The target was a DUF985 domain-containing protein from Claviceps.

Target sequence: MATTSTAKDVIAALNLKPHPEKGFFAETFRDPEPSSEGRAPSTYIYYLLEGEAGLSHWHRVLDAVEVWHYYAGAPLRLSLSWNDGKPVRDVLLGPDVCNGQRPQVIVERGEWQHAQSLGDWTLVGCSVAPGFDFKNFEMAKPGWEPNGAGDRK

Starting minibinder sequence: SKLERLLYMIEEFLEDLKELLKGKDPVFMKEYDKLYKQYEELKKEGDEEIQIYIRFTYIFYRFLQKVEKDDKELGKKAEKLFAEFVKEYKKSQ

Modelled complex:
Amino acid sequence: MATTSTAKDVIAALNLKPHPEKGFFAETFRDPEPSSEGRAPSTYIYYLLEGEAGLSHWHRVLDAVEVWHYYAGAPLRLSLSWNDGKPVRDVLLGPDVCNGQRPQVIVERGEWQHAQSLGDWTLVGCSVAPGFDFKNFEMAKPGWEPNGAGDRK
Amino acid sequence: SKLERLLYMIEEFLEDLKELLKGKDPVFMKEYDKLYKQYEELKKEGDEEIQIYIRFTYIFYRFLQKVEKDDKELGKKAEKLFAEFVKEYKKSQ
Repeated sequence: MATTSTAKDVIAALNLKPHPEKGFFAETFRDPEPSSEGRAPSTYIYYLLEGEAGLSHWHRVLDAVEVWHYYAGAPLRLSLSWNDGKPVRDVLLGPDVCNGQRPQVIVERGEWQHAQSLGDWTLVGCSVAPGFDFKNFEMAKPGWEPNGAGDRK
Repeated sequence: SKLERLLYMIEEFLEDLKELLKGKDPVFMKEYDKLYKQYEELKKEGDEEIQIYIRFTYIFYRFLQKVEKDDKELGKKAEKLFAEFVKEYKKSQ
């Protein structure tokens, strides 16, 4: 019988820090070759979300593409919206590519997102290019939902 | 105001952090100066309280990562100070 790691085990092993909203994270890579504007070309983090944490708040990265990469744990529902009245698009981030899951999901510049782990925990990587800059990160207030959120796919 | 309270709490944390770094390798005070400069820039932007809290957390963790790489015990102490700040901030909400 395989021994299953807990969220606490993973957090300790990867030295993840509490995210200011929900979950745990650590930046693992920041490309040292700056662009003409002094911004790193790309950055990566580990991100862990527990199912009991519930839905993260809606947020977006205004000027960079973000890619979510499944690493371990339960599948995760990633919800995407342009806040334009169209239905929220849900994607299952996970390893079971033959049954509607995708281990890699692209979030476009300025696209709103939030996530829910569908089990005890999910570990992902998030890459951002151009590299993450907190000045271009926008967190919605608790309870805010994009226009069209009631029409989830 | 909530913003003024947050800024006061951040500045108290930064003073405690500075005191923790005294007498350690000078490289850590150089990183502290960078952290403090980033905080001053954040303060000038005039953002809402929650955005300042989120962004300060990010810039502190960048600092912490550099400290932990070179001195794990100092990193644990800095992280503990920050955890106390977060706890007090959340109580004030």

All structures and effects on binding described here were computed, not measured.

The first design, Q51F/I54A/R62Y, was a far poorer predicted binder than the starting sequence, which remained the template (the best design so far). In the binder's third helix, Gln51 had hydrogen-bonded to the backbone of target Met139, Ile54 had packed against target Pro20, Phe137 and Met139, and Arg62 had rested against target Arg30. No reliable pose emerged, but phenylalanine lacks a hydrogen-bonding side chain, and alanine probably covered too little of the nonpolar patch.

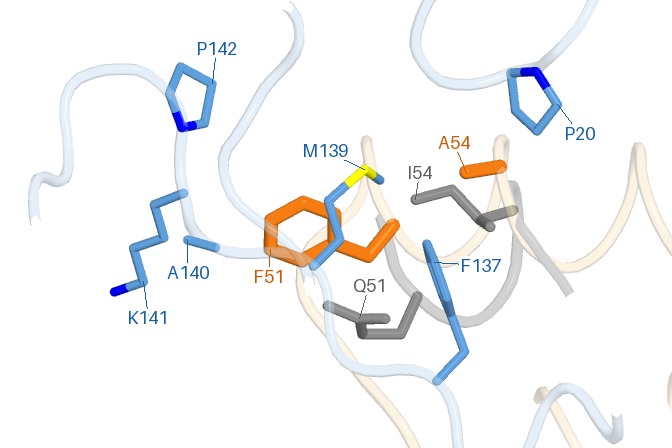
Q51F and I54A near target Pro20, Phe137 and Met139, with old side chains gray, new ones orange and target residues blue. Dashes in these pictures mark polar contacts in a single prediction; the text follows the consensus of the predictions, so the two can differ.

With I54W/Y58L/Y61G, predicted affinity fell sharply, and again no pose could be trusted. Binder Tyr58 had hydrogen-bonded to target His19 and packed against Phe25, Phe132 and Phe134, while binder Tyr61 had covered target Lys17, Pro18 and Phe25. Removing both rings probably cost much of this packing, and tryptophan may have crowded position 54.

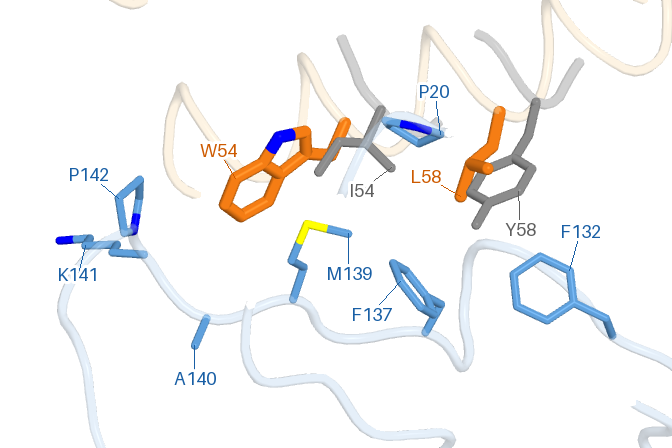
I54W and Y58L near target Pro20, Phe132, Phe137 and Met139.

R62Q/E68K/E79K was computed to be highly unfavorable. Binder Glu68, in helix 3, and Glu79, in helix 4, had both formed salt bridges with target Lys17. The complex could not be modelled with confidence, but two lysines would be expected to turn that attraction into repulsion.

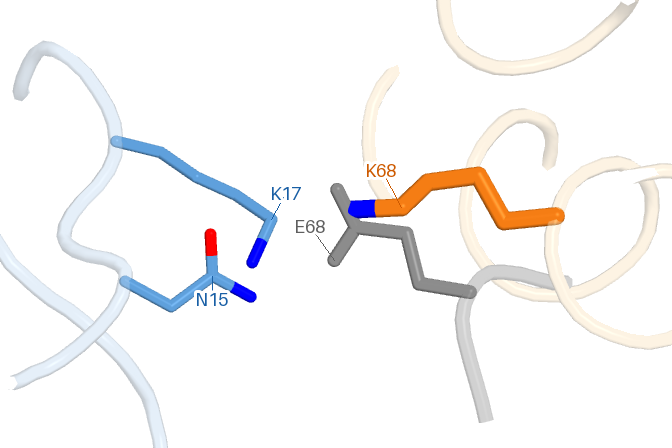
E68K beside target Asn15 and Lys17.

Predicted binding was also weaker for R62Q/E68Q/E79Q, though less severely. Binder Gln68 and Gln79 only grazed target Lys17, and Gln62 left target Arg30 for a faint contact with Phe134. Since this design and the previous one shared R62Q, the comparison suggested that at 68 and 79, taken together, neutral side chains were less harmful than positive ones.

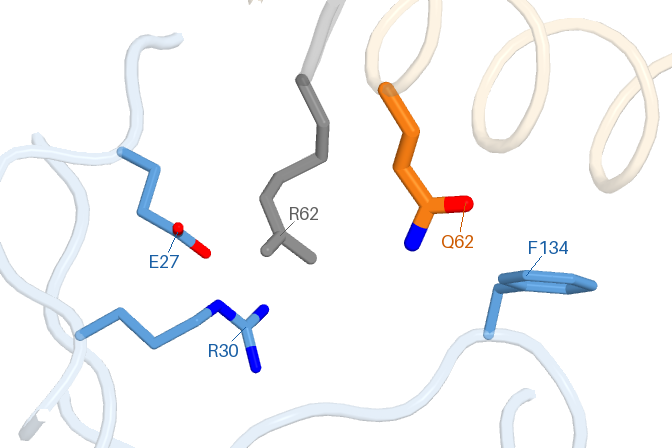
R62Q near target Glu27, Arg30 and Phe134.

Q38N/I50R/Y58F raised predicted affinity and became the template. Binder Gln38, in helix 2, and Ile50, in helix 3, had made no lasting target contact. Now Asn38 packed against target Phe134, while Arg50 formed a salt bridge with target Glu21, hydrogen-bonded to His57 and the Ala140 backbone, and lay against Pro142. Binder Phe58 gave up the hydrogen bond to target His19 but packed against His19, Pro20, Phe25, Phe132, Phe134 and Phe137, a largely nonpolar setting suited to a plain ring. Any of the three replacements could have contributed.

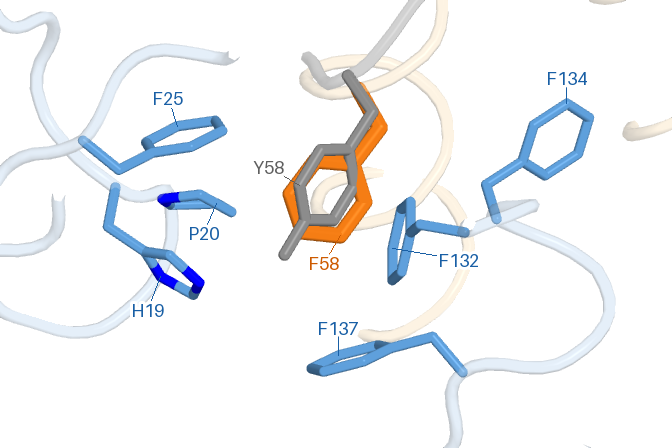
Y58F among target His19, Pro20, Phe25, Phe132, Phe134 and Phe137.

Y61R/L64M/Q65R gave a poorer predicted binder. Binder Arg61 still packed against target Lys17 and Phe25 but lacked the tyrosine's hydrogen bond to the Pro18 backbone. Binder Arg65 kept the glutamine's bond to the target Glu27 backbone, while Met64 lost a marginal touch on Lys17. The salt bridge from binder Glu79 to Lys17 also disappeared, perhaps because of the added positive charge nearby.

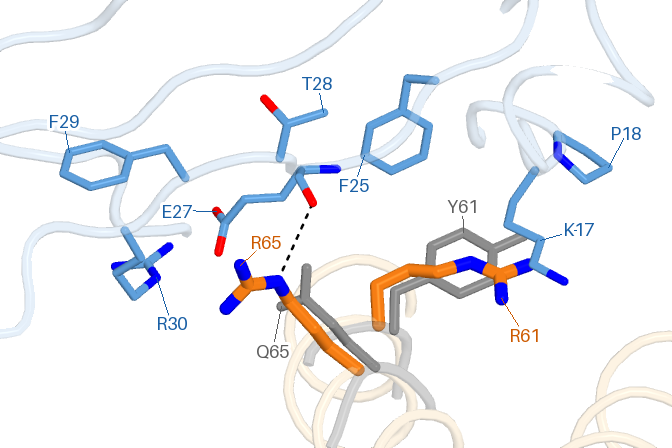
Y61R and Q65R near target Lys17, Pro18, Phe25 and Glu27.

Predicted binding was much weaker with Y53L/F58V/Y61M. Binder Leu53 preserved the contact with target Pro20, but Val58 reached only target Phe132, probably leaving the rest of the aromatic cluster uncovered. Binder Met61, like arginine before it, packed against target Lys17 and Phe25 without bonding to the Pro18 backbone.

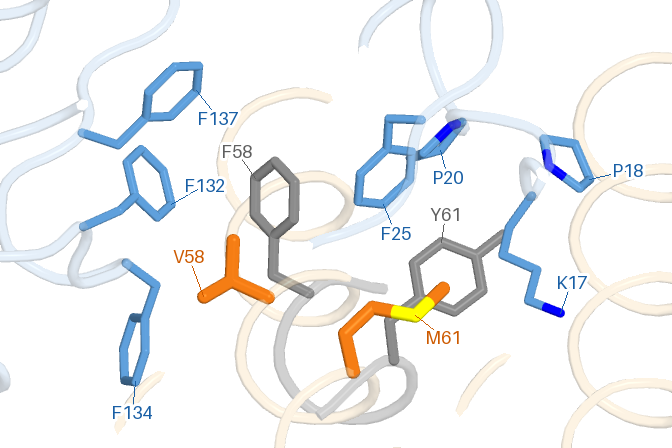
F58V and Y61M near target Lys17, Pro18, Pro20, Phe25, Phe132, Phe134 and Phe137.

R55Y/I59R/E68D caused a large fall in predicted affinity. Binder Arg55 had hydrogen-bonded to the backbones of target Phe134 and Phe137, and tyrosine kept only the latter bond. Binder Arg59 lost the isoleucine's packing on target Phe134, and Asp68 lost the salt bridge to target Lys17. Aspartate has the same charge as glutamate but is one methylene shorter, so reach may have mattered.

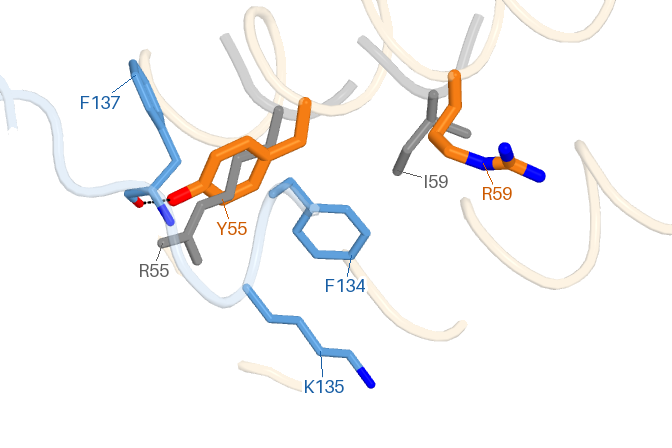
R55Y and I59R beside target Phe134, Lys135 and Phe137.

Q51H/R62Y/L64R/Q65W was computed to be strongly unfavorable. In the template, binder Gln51 and Gln65 had hydrogen-bonded to the backbone at target Phe137 and Glu27, respectively. Rigid rings may have fitted these sites poorly, and Arg64 could have repelled target Lys17, but without a dependable pose the cause remained open.

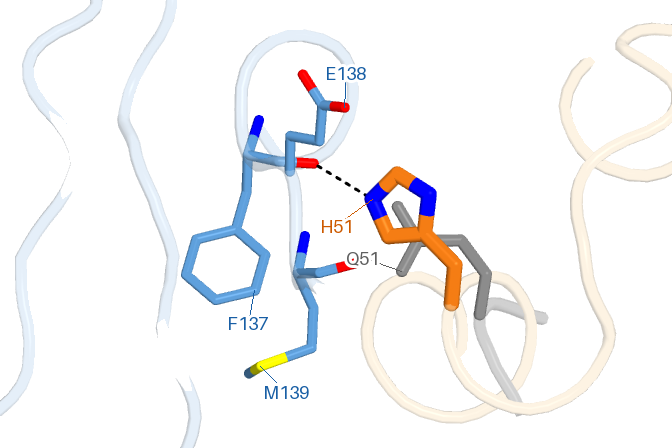
Q51H near target Phe137, Glu138 and Met139.

The design R50T/Q51I/R62E was a much poorer predicted binder. Binder Thr50 made none of the arginine's contacts, including the salt bridge to target Glu21, and Ile51 lost the bond to the target Phe137 backbone. Binder Glu62 might have been expected to pair with target Arg30, yet it only brushed Phe134. Placing an opposite charge nearby did not guarantee a salt bridge.

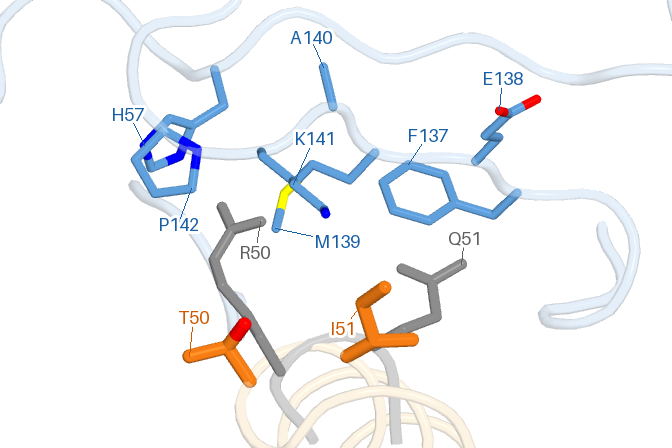
R50T and Q51I near target His57 and the stretch from Phe137 to Pro142.

Predicted affinity dropped steeply for R50Y/F58Y/R62K/Q65V. Binder Tyr50 hydrogen-bonded to target His57 and packed along Met139 to Pro142, but could not replace the salt bridge to Glu21. Binder Tyr58 regained its bond to target His19 while losing Phe134. Neither Lys62 nor Val65 held a target contact, and binder Tyr61 lost its bond to the target Pro18 backbone. The new packing at position 50 apparently did not offset these losses.

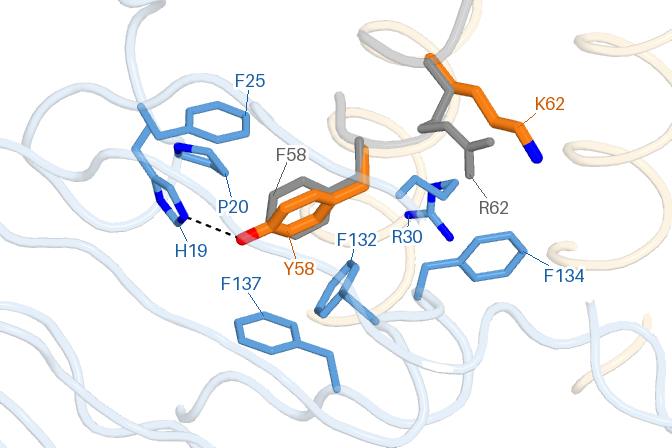
F58Y and R62K near target His19, Pro20, Phe25, Arg30, Phe132, Phe134 and Phe137.

R55Q/R62M/L64E weakened predicted binding, although binder Glu64 gained a salt bridge to target Lys17 and Glu68 a hydrogen bond to target Asn15. Binder Gln55 bonded to the backbone of target Phe134 but not Phe137, Met62 lost contact with target Arg30, and Tyr61 again lost its bond to target Pro18. Together these losses may have outweighed the new charge pair.

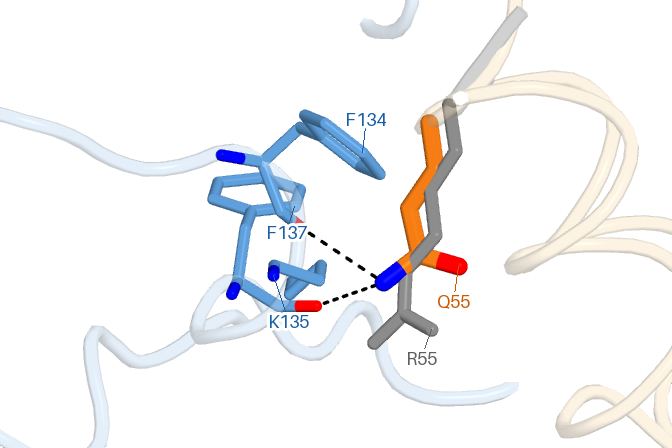
R55Q beside target Phe134, Lys135 and Phe137.

Predicted binding was stronger with L7A/I54V/R55K/Q65N, which became the template. Binder position 7, in helix 1, lay outside the interface. Binder Val54 kept target Pro20 and Met139 but not Phe137, Lys55 packed against target Phe134 without the arginine's backbone bonds, and Asn65 only skimmed target Glu27. Target Phe134 gained binder Leu42 as a partner while losing Phe58. With more contacts lost than gained, the interface did not explain the improvement.

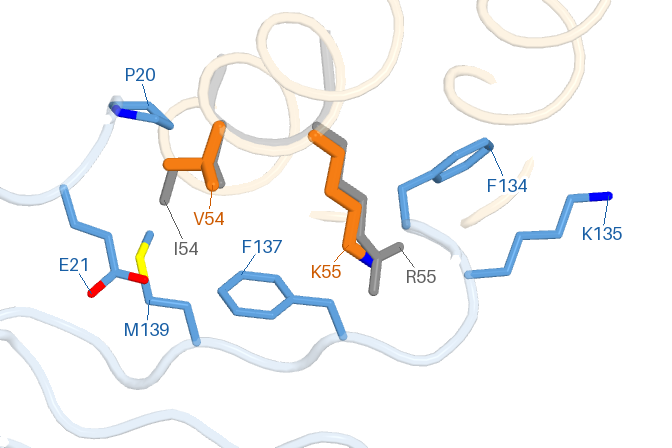
I54V and R55K near target Pro20, Glu21, Phe134, Lys135, Phe137 and Met139.

N38L/I52S/T57S was computed to be favorable and was carried forward as the template. Binder Leu38 packed against target Phe134 and Ser57 against target Pro20, as their predecessors had, while position 52 remained out of contact. Leucine may have suited the phenyl ring better than polar asparagine, but the unchanged partners left the source of the gain uncertain.

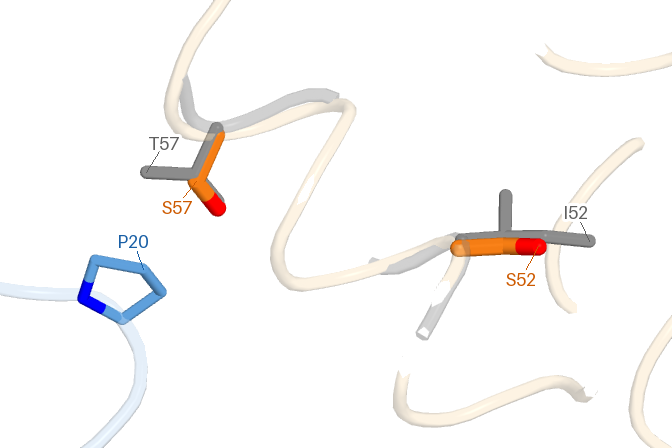
T57S and I52S, shown with target Pro20.

For L38V/I59T/E79Y, predicted affinity fell. Binder Val38 still met target Phe134, but the smaller, polar Thr59 scarcely reached it. Binder Tyr79 packed against target Lys17 and Pro18 at the cost of the salt bridge. Binder Glu41 also lost its packing on target Lys135, and Lys55 lost a bond to the target Phe134 backbone that it had made in the template. Poorer coverage of Phe134 and the missing charge pair were both plausible causes.

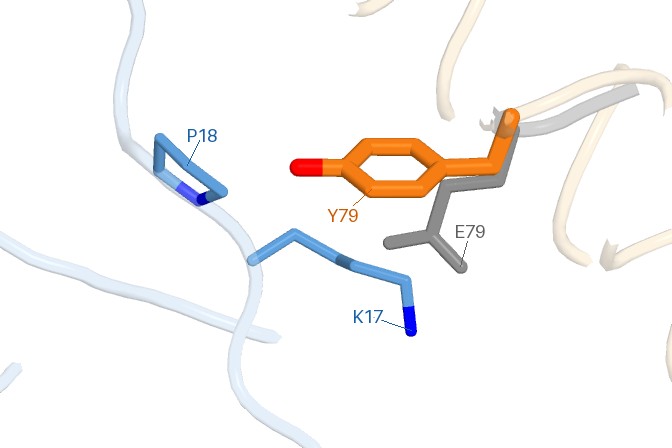
E79Y beside target Lys17 and Pro18.

The best design therefore combined Q38N/I50R/Y58F, L7A/I54V/R55K/Q65N and N38L/I52S/T57S, with leucine superseding asparagine at 38. Its interface was modelled with confidence, and its predicted binding was far stronger than at the start.

Final sequence: SKLERLAYMIEEFLEDLKELLKGKDPVFMKEYDKLYKLYEELKKEGDEERQSYVKFSFIFYRFLNKVEKDDKELGKKAEKLFAEFVKEYKKSQ

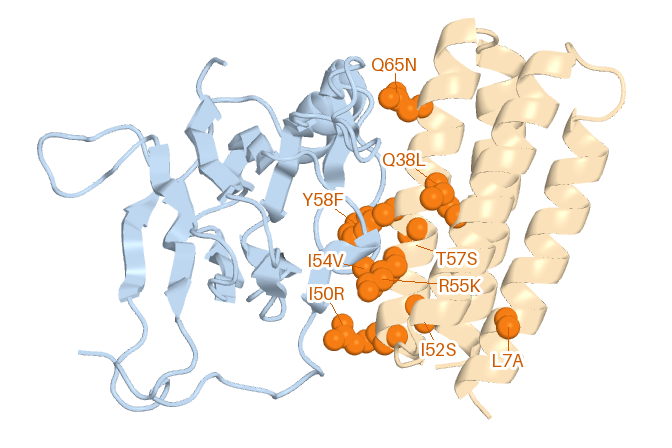
The final complex, with the target pale blue, the binder pale orange and side chains that differ from the start as orange spheres.

Because replacements came in groups, the preference at each position was an inference. The predictions favored a nonpolar center: phenylalanine at binder position 58 against target Pro20, Phe25, Phe132 and Phe137, a medium-sized branched side chain at 54 against Pro20 and Met139, and Leu38, Leu42 and Ile59 around target Phe134. Around this center, they favored hydrogen bonds to the target backbone from Gln51, from Tyr61 and from a long basic side chain at 55, which in the final model bonded to both Phe134 and Phe137. They also favored complementary charges, with binder Arg50 facing target Glu21, Glu41 facing target Lys135, and Glu68 and Glu79 facing target Lys17. Binder Arg62 persisted despite the like charge of target Arg30, although it was never replaced alone. The predictions argued against adding positive charge near target Lys17, shortening or neutralizing its glutamate partners, removing the binder's rings at 58 or 61, placing alanine or tryptophan at 54, and giving up the arginine at 50.